Target, the lipopolysaccharide export system protein LptA from Pseudomonadota: MKNLRIYSVFLLIVSGSPLHSIDKPDNQQPLQIDANSIQHNDARAVTKFIGNVVLIRGDLTLKGDSLILNQTEDGLSFGRVMGSPAVFQTRRTVEDGWVKGEALELDYDERNSTFLLKGNARLVRLEKGKIKEEVSGDELSYNSDSEVYKAITEPGETRTRMTVIPKPSDE

Starting binder, a 68-residue minibinder: QDFDFDNPEDILRYIYRIYKAMRANGESLEEFEKFMLSKARSIKDPEKKQKFLEAFVDFYEEIEEENQ

Computed backbone of the complex, before any changes:
Amino acid sequence: MKNLRIYSVFLLIVSGSPLHSIDKPDNQQPLQIDANSIQHNDARAVTKFIGNVVLIRGDLTLKGDSLILNQTEDGLSFGRVMGSPAVFQTRRTVEDGWVKGEALELDYDERNSTFLLKGNARLVRLEKGKIKEEVSGDELSYNSDSEVYKAITEPGETRTRMTVIPKPSDE
Amino acid sequence: QDFDFDNPEDILRYIYRIYKAMRANGESLEEFEKFMLSKARSIKDPEKKQKFLEAFVDFYEEIEEENQ
């Protein structure tokens, strides 16, 4: 029995600062992670968060069963979330716009602002609480800075499906 | 039924046996991951569920490195 330590890291919510995040990128907001246990390895610069994982950074929320967080020397993070499903959401540039994604595994690359969704991947774009676009497939990629997504399909595997919710015809 | 494993090495051995059986049947790493996470979700005892998830994450990292 080596290191059976159970940590619960509770980050205080404190809405003390009413700073609106309109003009601040998510990567400049505090990183808040809740989990049932934490195992940190200084030599590998890796931290594992296990059990009921919730990560919040600005408008970004990630949830899953586990998170493996790597830290680079320049302070940027790479995170891998696993769950059934693992999920994320983040804000879009349009007013009251959101992107929500889910998959078996989510790889977040902070340097490139990229989410890689692997395994039964689904990504939904919302405006004012209504779904405007939905994409699903084996693997999806989403860039939160450019708001571009890509479907990645291996030869011979499940096809990608995209559904666009049309606006009422006024034109 | 909950799994009554108190020894992390026993949990890892259990996970390894399932992994070998599934791979022998031609099932993918993704199918194995989905099965293991679903099994973890079925564990009602929170402490046993946590121990299972910790062992699975350790195991998955090892096999992911091997499969590149």

The site is a stretch of LptA strands and loops that mixes nonpolar residues (Ile50, Ile68, Met82, Leu104), polar ones (Asn36, Ser37, Ser84) and charged ones (Lys48, Arg80, Glu105). All structures and binding outcomes here come from computational prediction, not measurement. Each design makes swaps in the template, the best binder so far. The first template is the starting binder, which has no reliable predicted position on LptA.

## Design 1

What happens on swapping arginine 41 to histidine in helix 2 and glutamate 61 to lysine in helix 3?

Result: The predicted effect is negative. Neither this design nor the template docks convincingly, so contacts cannot explain the difference. Both swaps are dropped.

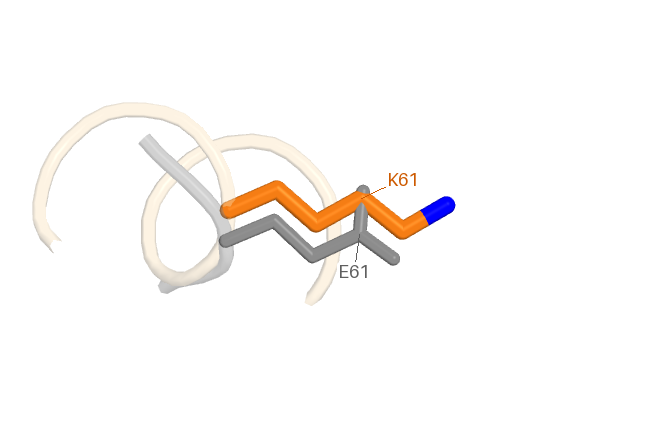
Glutamate 61 to lysine, with the old binder overlaid on the new pose and no target residue near enough to draw; close-ups show old side chains gray, new ones orange and target residues blue. Here and below, any dashes link polar atoms that lie close in one sampled model; some don't hold up in repeat predictions, and the text doesn't count them.

## Design 2

How does helix 3 respond to leucine 53 to glutamate with glutamate 61 to aspartate?

Result: The design underperforms in silico and is discarded. It adds a charge and shortens an acidic side chain, but without a dependable pose the cause stays open.

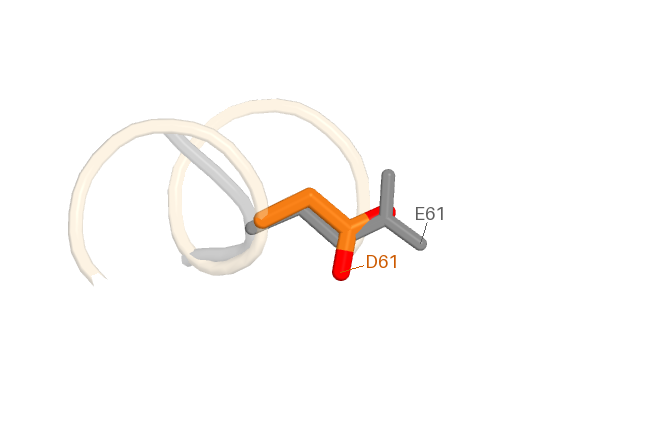
Glutamate 61 to aspartate, with the old binder overlaid on the new pose and no target residue nearby.

## Design 3

What follows from glutamate 30 to glutamine in helix 2 and glutamate 54 to tyrosine in helix 3?

Result: Predicted affinity is about unchanged, and the template stays. Contacts do appear: binder Tyr54 hydrogen-bonds to target Ser37 and rests against it, Gln39 and Ile50, while binder Gln30 grazes the area around target Leu104. They bring no clear advantage.

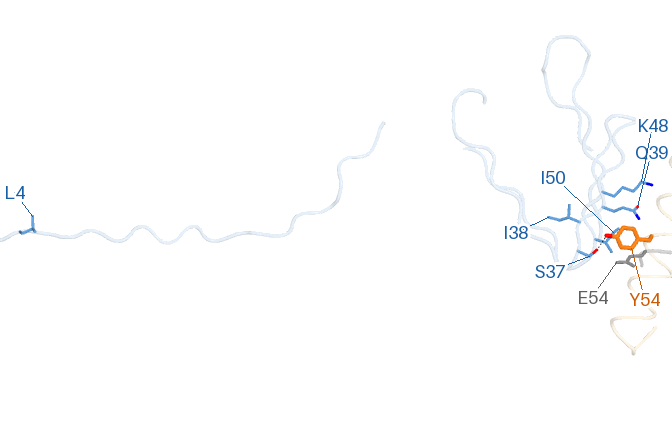
Glutamate 54 to tyrosine, with target Ser37, Gln39, Lys48 and Ile50.

## Design 4

What about valine 57 to glutamate and glutamate 64 to glutamine, both in helix 3?

Result: This pair is inferior by the score and is not kept. The charge moves along the helix at the cost of a nonpolar side chain, but no trustworthy pose shows which swap matters.

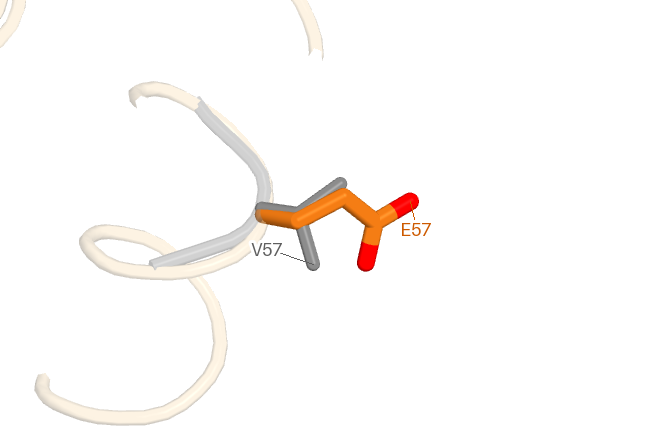
Valine 57 to glutamate, with the old binder overlaid on the new pose and no target residue nearby.

## Design 5

How do leucine 37 to histidine in helix 2 and glutamine 50 to leucine in helix 3 fare?

Result: Predicted affinity is lower, so the starting binder remains the template. Placement is uncertain before and after, leaving no contacts to interpret.

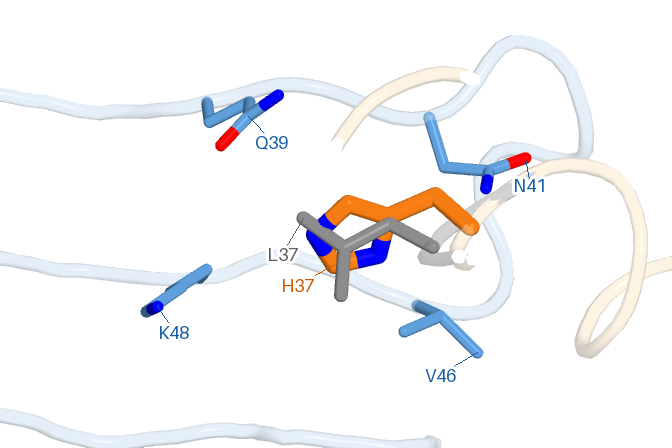
Leucine 37 to histidine, with the old binder overlaid on the new pose, near target Gln39, Asn41, Val46 and Lys48.

## Design 6

What does glutamate 61 to leucine do by itself?

Result: The swap is predicted to stabilize the complex, and this design becomes the template. The binder now takes a defined position, with its Leu61 against target Lys48 and Ile68. Leucine probably suits the isoleucine and the hydrocarbon stem of the lysine, a surface that the charged glutamate, lysine and aspartate would cover less well.

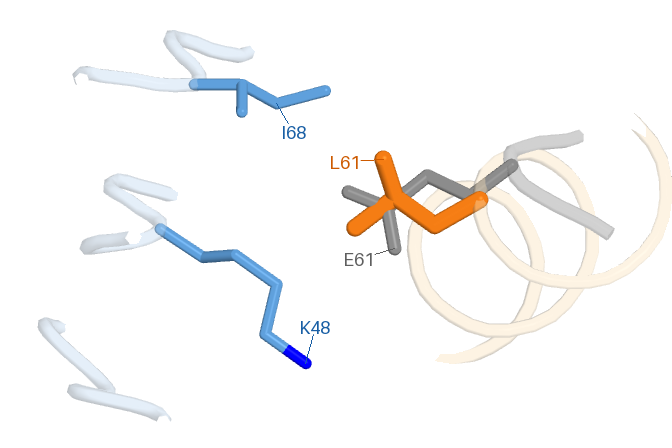
Glutamate 61 to leucine, with target Lys48 and Ile68.

## Design 7

Does glutamate 64 to aspartate, in helix 3, make a difference?

Result: The predicted effect is neutral, and Glu64 stays. Both acids form a salt bridge with target Arg80, suggesting that either length will serve. Binder Arg41 also comes to rest on target Ser84, without evident benefit.

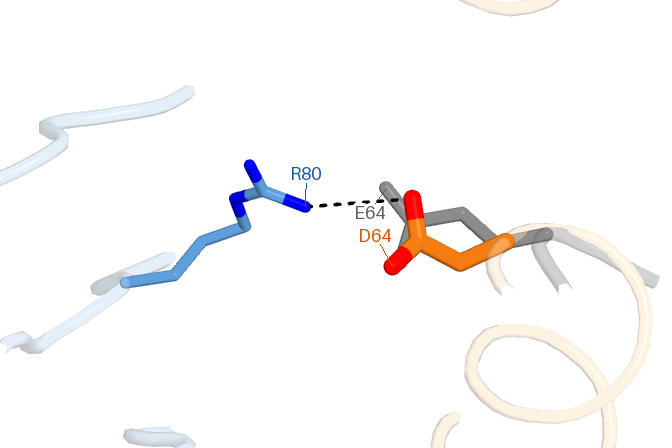
Glutamate 64 to aspartate, with target Arg80.

## Design 8

What comes of aspartate 10 to glutamate in helix 1?

Result: The design performs about like the template in silico and is not adopted. Neither side chain has a lasting contact with LptA, which likely explains the indifference.

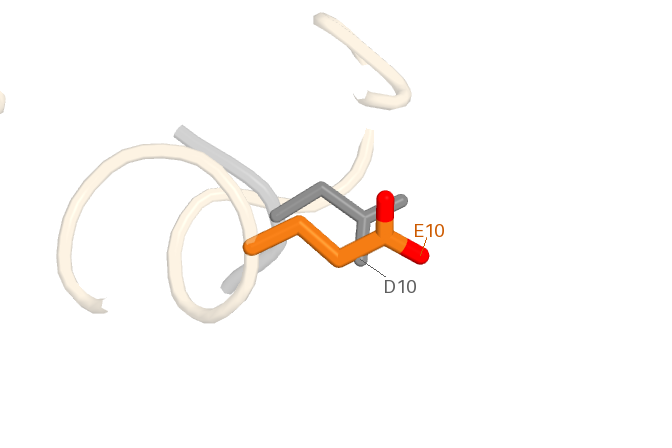
Aspartate 10 to glutamate, with no target residue near enough to draw.

## Design 9

How does the binder fare with leucine 37 to glutamine and leucine 53 to phenylalanine?

Result: Predicted affinity is far lower, and both leucines stay. In the template, Leu37 lies on target Met82, Gly83 and Leu104, and Leu53 lies against target Asp65. The variant has no reliable pose. A polar amide may suit the greasy patch poorly, or the ring may be too bulky; the pair cannot separate these causes.

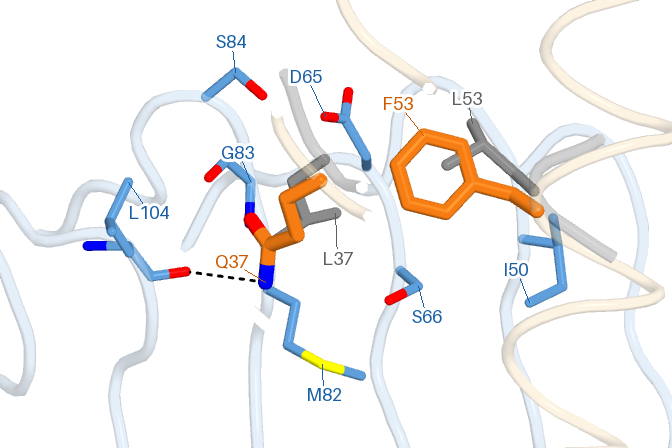
Leucine 37 to glutamine and leucine 53 to phenylalanine, with target Asp65, Met82, Gly83 and Leu104.

## Design 10

What is the effect of serine 38 to aspartate in helix 2 with tyrosine 60 to phenylalanine in helix 3?

Result: The design outperforms the template in silico and replaces it. Binder Ser38 only brushed target Ser84, whereas Asp38 hydrogen-bonds to it, and binder Arg41 now leans on it too. Binder Phe60 keeps the tyrosine's contact with target Met82 but loses its hydrogen bond to target Glu105. That bond appears dispensable, though neither swap can be credited alone.

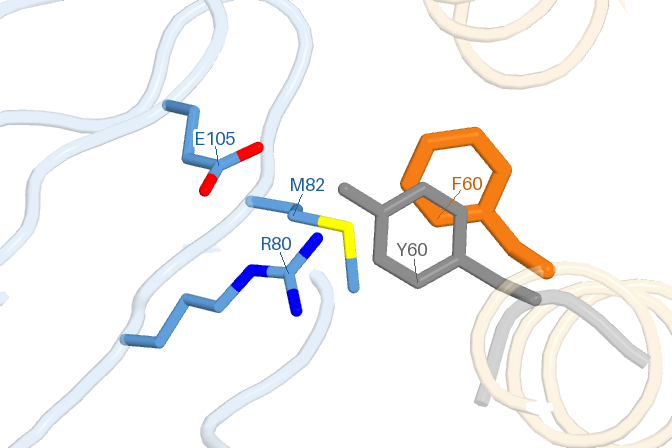
Tyrosine 60 to phenylalanine, with target Arg80, Met82 and Glu105.

## Design 11

What happens with glutamine 50 to serine and leucine 61 to arginine?

Result: The pair is predicted to destabilize the complex severely and is rejected. The template's Gln50 hydrogen-bonds to target Asn36, Ser37 and the Ile50 backbone, and fits against Asn36 and Ile50. Serine is probably too short for this, while arginine at 61 would bring positive charge toward target Lys48. Either could explain why the binder no longer docks convincingly.

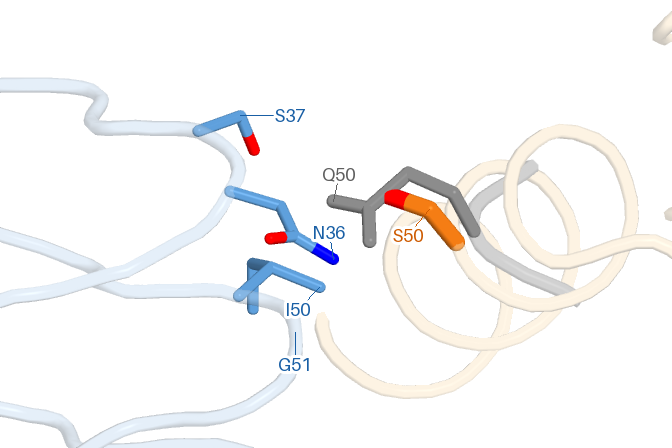
Glutamine 50 to serine, overlaid on the template's pose, with target Asn36, Ser37, Ile50 and Gly51.

## Design 12

How do glutamate 33 to aspartate in helix 2 and leucine 53 to valine compare with the template?

Result: The predicted effect is negative, and neither is kept. Binder Glu33 rests on target Met82 and Leu104, albeit near the like-charged Glu105; the shorter Asp33 makes no consistent contact. Binder Val53 still meets target Asp65 and adds Ile50, but binder Glu54 loses its hydrogen bond to target Ser37. Either loss may contribute.

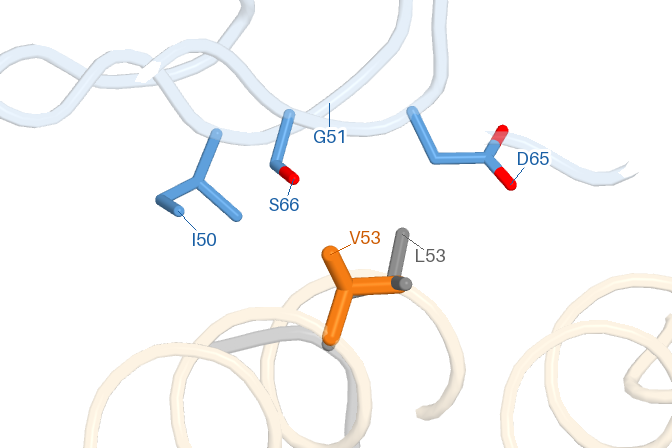
Leucine 53 to valine, with target Ile50, Gly51, Asp65 and Ser66.

## Design 13

What does valine 57 to arginine do alone?

Result: The design is far inferior by the score, so Val57 stays. The valine nestles against target Ile50 and Met82, and with arginine no dependable pose remains. A long, charged side chain probably cannot fit this nonpolar spot. The setback with glutamate in design 4 is consistent with a dislike of charge here.

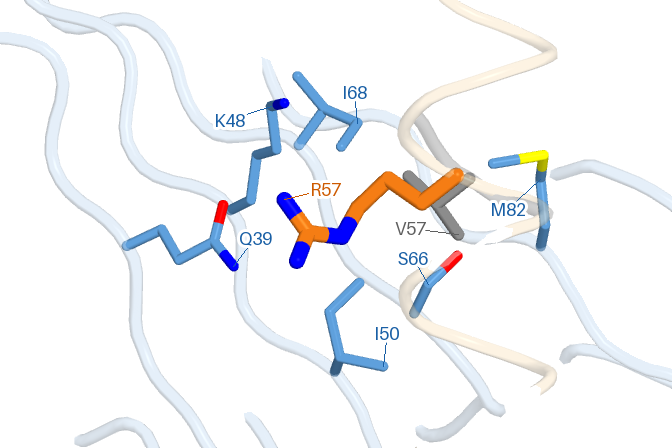
Valine 57 to arginine, overlaid on the template's pose, with target Lys48, Ile50, Ile68 and Met82.

## Design 14

What follows from leucine 37 to serine with leucine 53 to arginine?

Result: The design underperforms badly in silico and is dropped. Its placement becomes uncertain. Serine would cover less of target Met82, Gly83 and Leu104 than leucine does. Arginine might be expected to pair with target Asp65, leucine 53's neighbor, but any such attraction fails to rescue this combination.

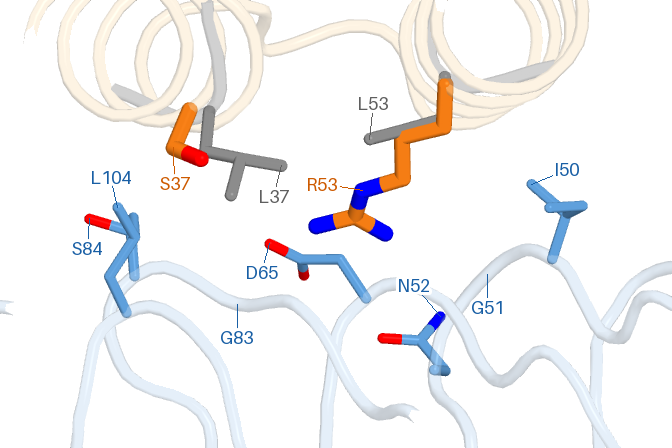
Leucine 37 to serine and leucine 53 to arginine, overlaid on the template's pose, with target Asp65, Gly83, Ser84 and Leu104.

## Design 15

What about glutamate 30 to aspartate with glutamine 50 to serine?

Result: Predicted affinity falls steeply, and the template stands. The pose is lost again. Binder Glu30 only skims target Leu104 and Gly119, so the likelier cause is removal of the hydrogen bonds made by binder Gln50, a swap shared with design 11.

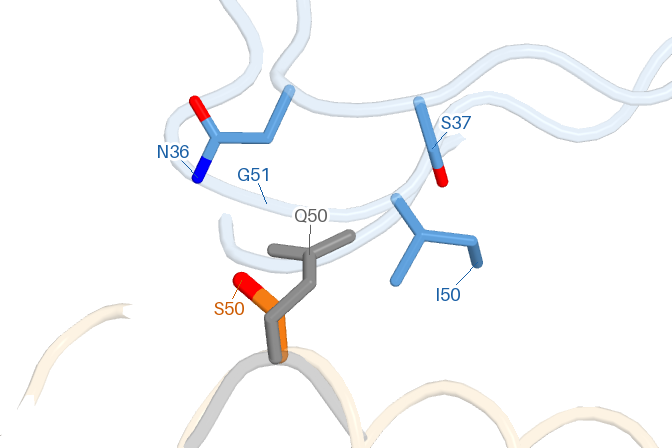
Glutamine 50 to serine, overlaid on the template's pose, with target Asn36, Ser37, Ile50 and Gly51.

## Design 16

How does phenylalanine 60 to glutamate fare?

Result: The swap is predicted to destabilize the complex and is discarded. The ring lay against target Met82, which glutamate scarcely reaches. Since tyrosine also made this contact, a broad aromatic surface seems to suit the methionine better than an acid does.

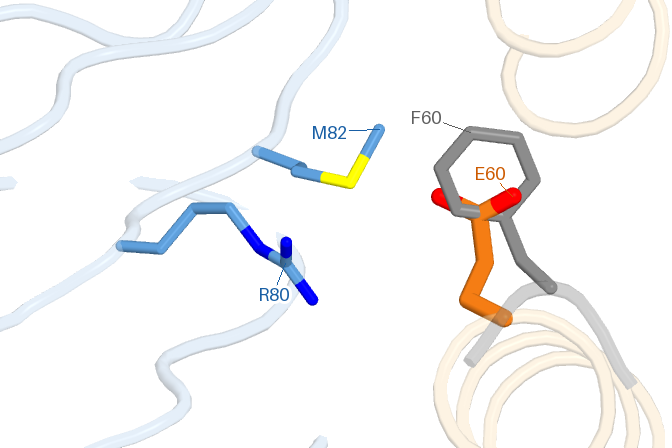
Phenylalanine 60 to glutamate, with target Arg80 and Met82.

## Design 17

What comes of arginine 41 to lysine with alanine 55 to valine in helix 3?

Result: The design is superior by the score and becomes the template. Binder Lys41 preserves the arginine's hydrogen bond to the backbone of target Ser84 but no longer packs against that residue. Binder position 55 makes no lasting target contact either way. The contacts do not explain the gain.

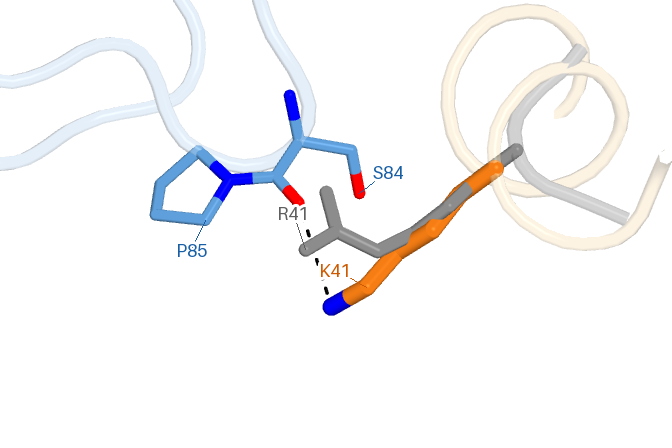
Arginine 41 to lysine, with target Ser84 and Pro85.

## Design 18

What is the effect of glutamine 50 to isoleucine?

Result: The predicted effect is strongly negative, and Gln50 stays. Isoleucine's side chain cannot hydrogen-bond to target Asn36, Ser37 or the Ile50 backbone, and no reliable pose survives. This lone swap supports the inference from the serine and leucine variants that the position needs both reach and polarity.

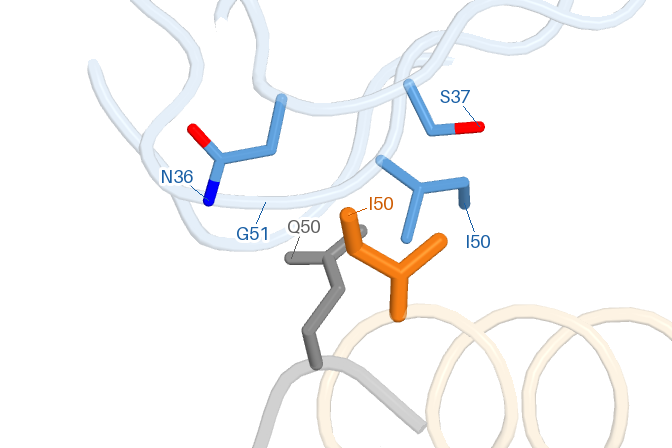
Glutamine 50 to isoleucine, with target Asn36, Ser37, Ile50 and Gly51.

## Design 19

What does glutamate 33 to leucine do?

Result: Predicted affinity is higher, and the swap is kept. Binder Leu33 retains the contacts with target Met82 and Leu104 without placing a negative charge beside target Glu105. That probably explains the gain, which comes even though binder Val57 loses contact with target Met82. Aspartate, by contrast, kept the charge and lost the packing.

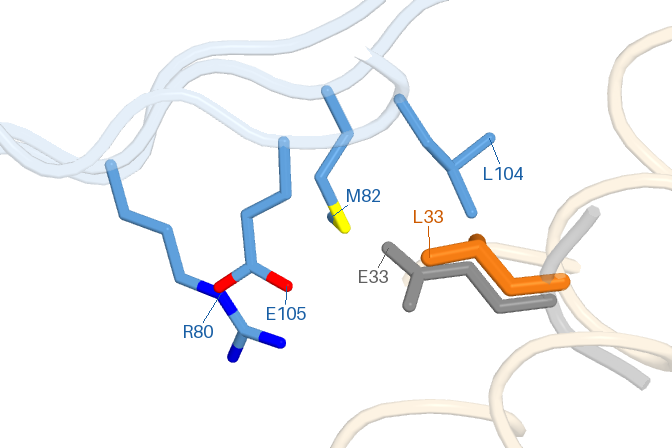
Glutamate 33 to leucine, with target Arg80, Met82, Leu104 and Glu105.

## What LptA wants from a binder

The best binder overall is design 19: QDFDFDNPEDILRYIYRIYKAMRANGESLEEFLKFMLDKAKSIKDPEKKQKFLEVFVDFFLEIEEENQ

It carries Leu33, Asp38, Lys41, Val55, Phe60 and Leu61. It far outperforms the starting binder in silico, and its interface is predicted with confidence.

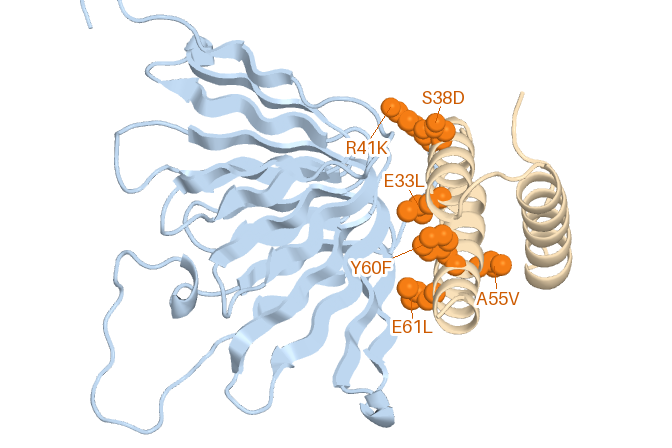
The final complex, with the target pale blue, the binder pale orange and side chains that differ from the start as orange spheres.

The predictions favor a nonpolar center built from binder helices 2 and 3. Leucines at 33 and 37 and an aromatic ring at 60 cover target Met82 and its surroundings, a compact valine at 57 meets target Ile50, and leucine at 61 meets target Ile68. Leucine at 53, against target Asp65, is also worth keeping, although it and Leu37 were only changed in paired swaps.

Around this center, the predictions favor well-placed polar groups, above all glutamine at 50 for target Asn36, Ser37 and the Ile50 backbone. Binder Glu54 also hydrogen-bonds to target Ser37, while binder Asp38 and Lys41 engage target Ser84. Binder Asp58, Glu64 and Glu65 form salt bridges with target Lys48, Arg80 and Arg44, respectively, and either acid serves at 64.

The predictions argue against charge at binder positions 57, 60 and 61, an acid at 33 beside target Glu105, polar replacements for Leu37, and short or nonpolar replacements for Gln50.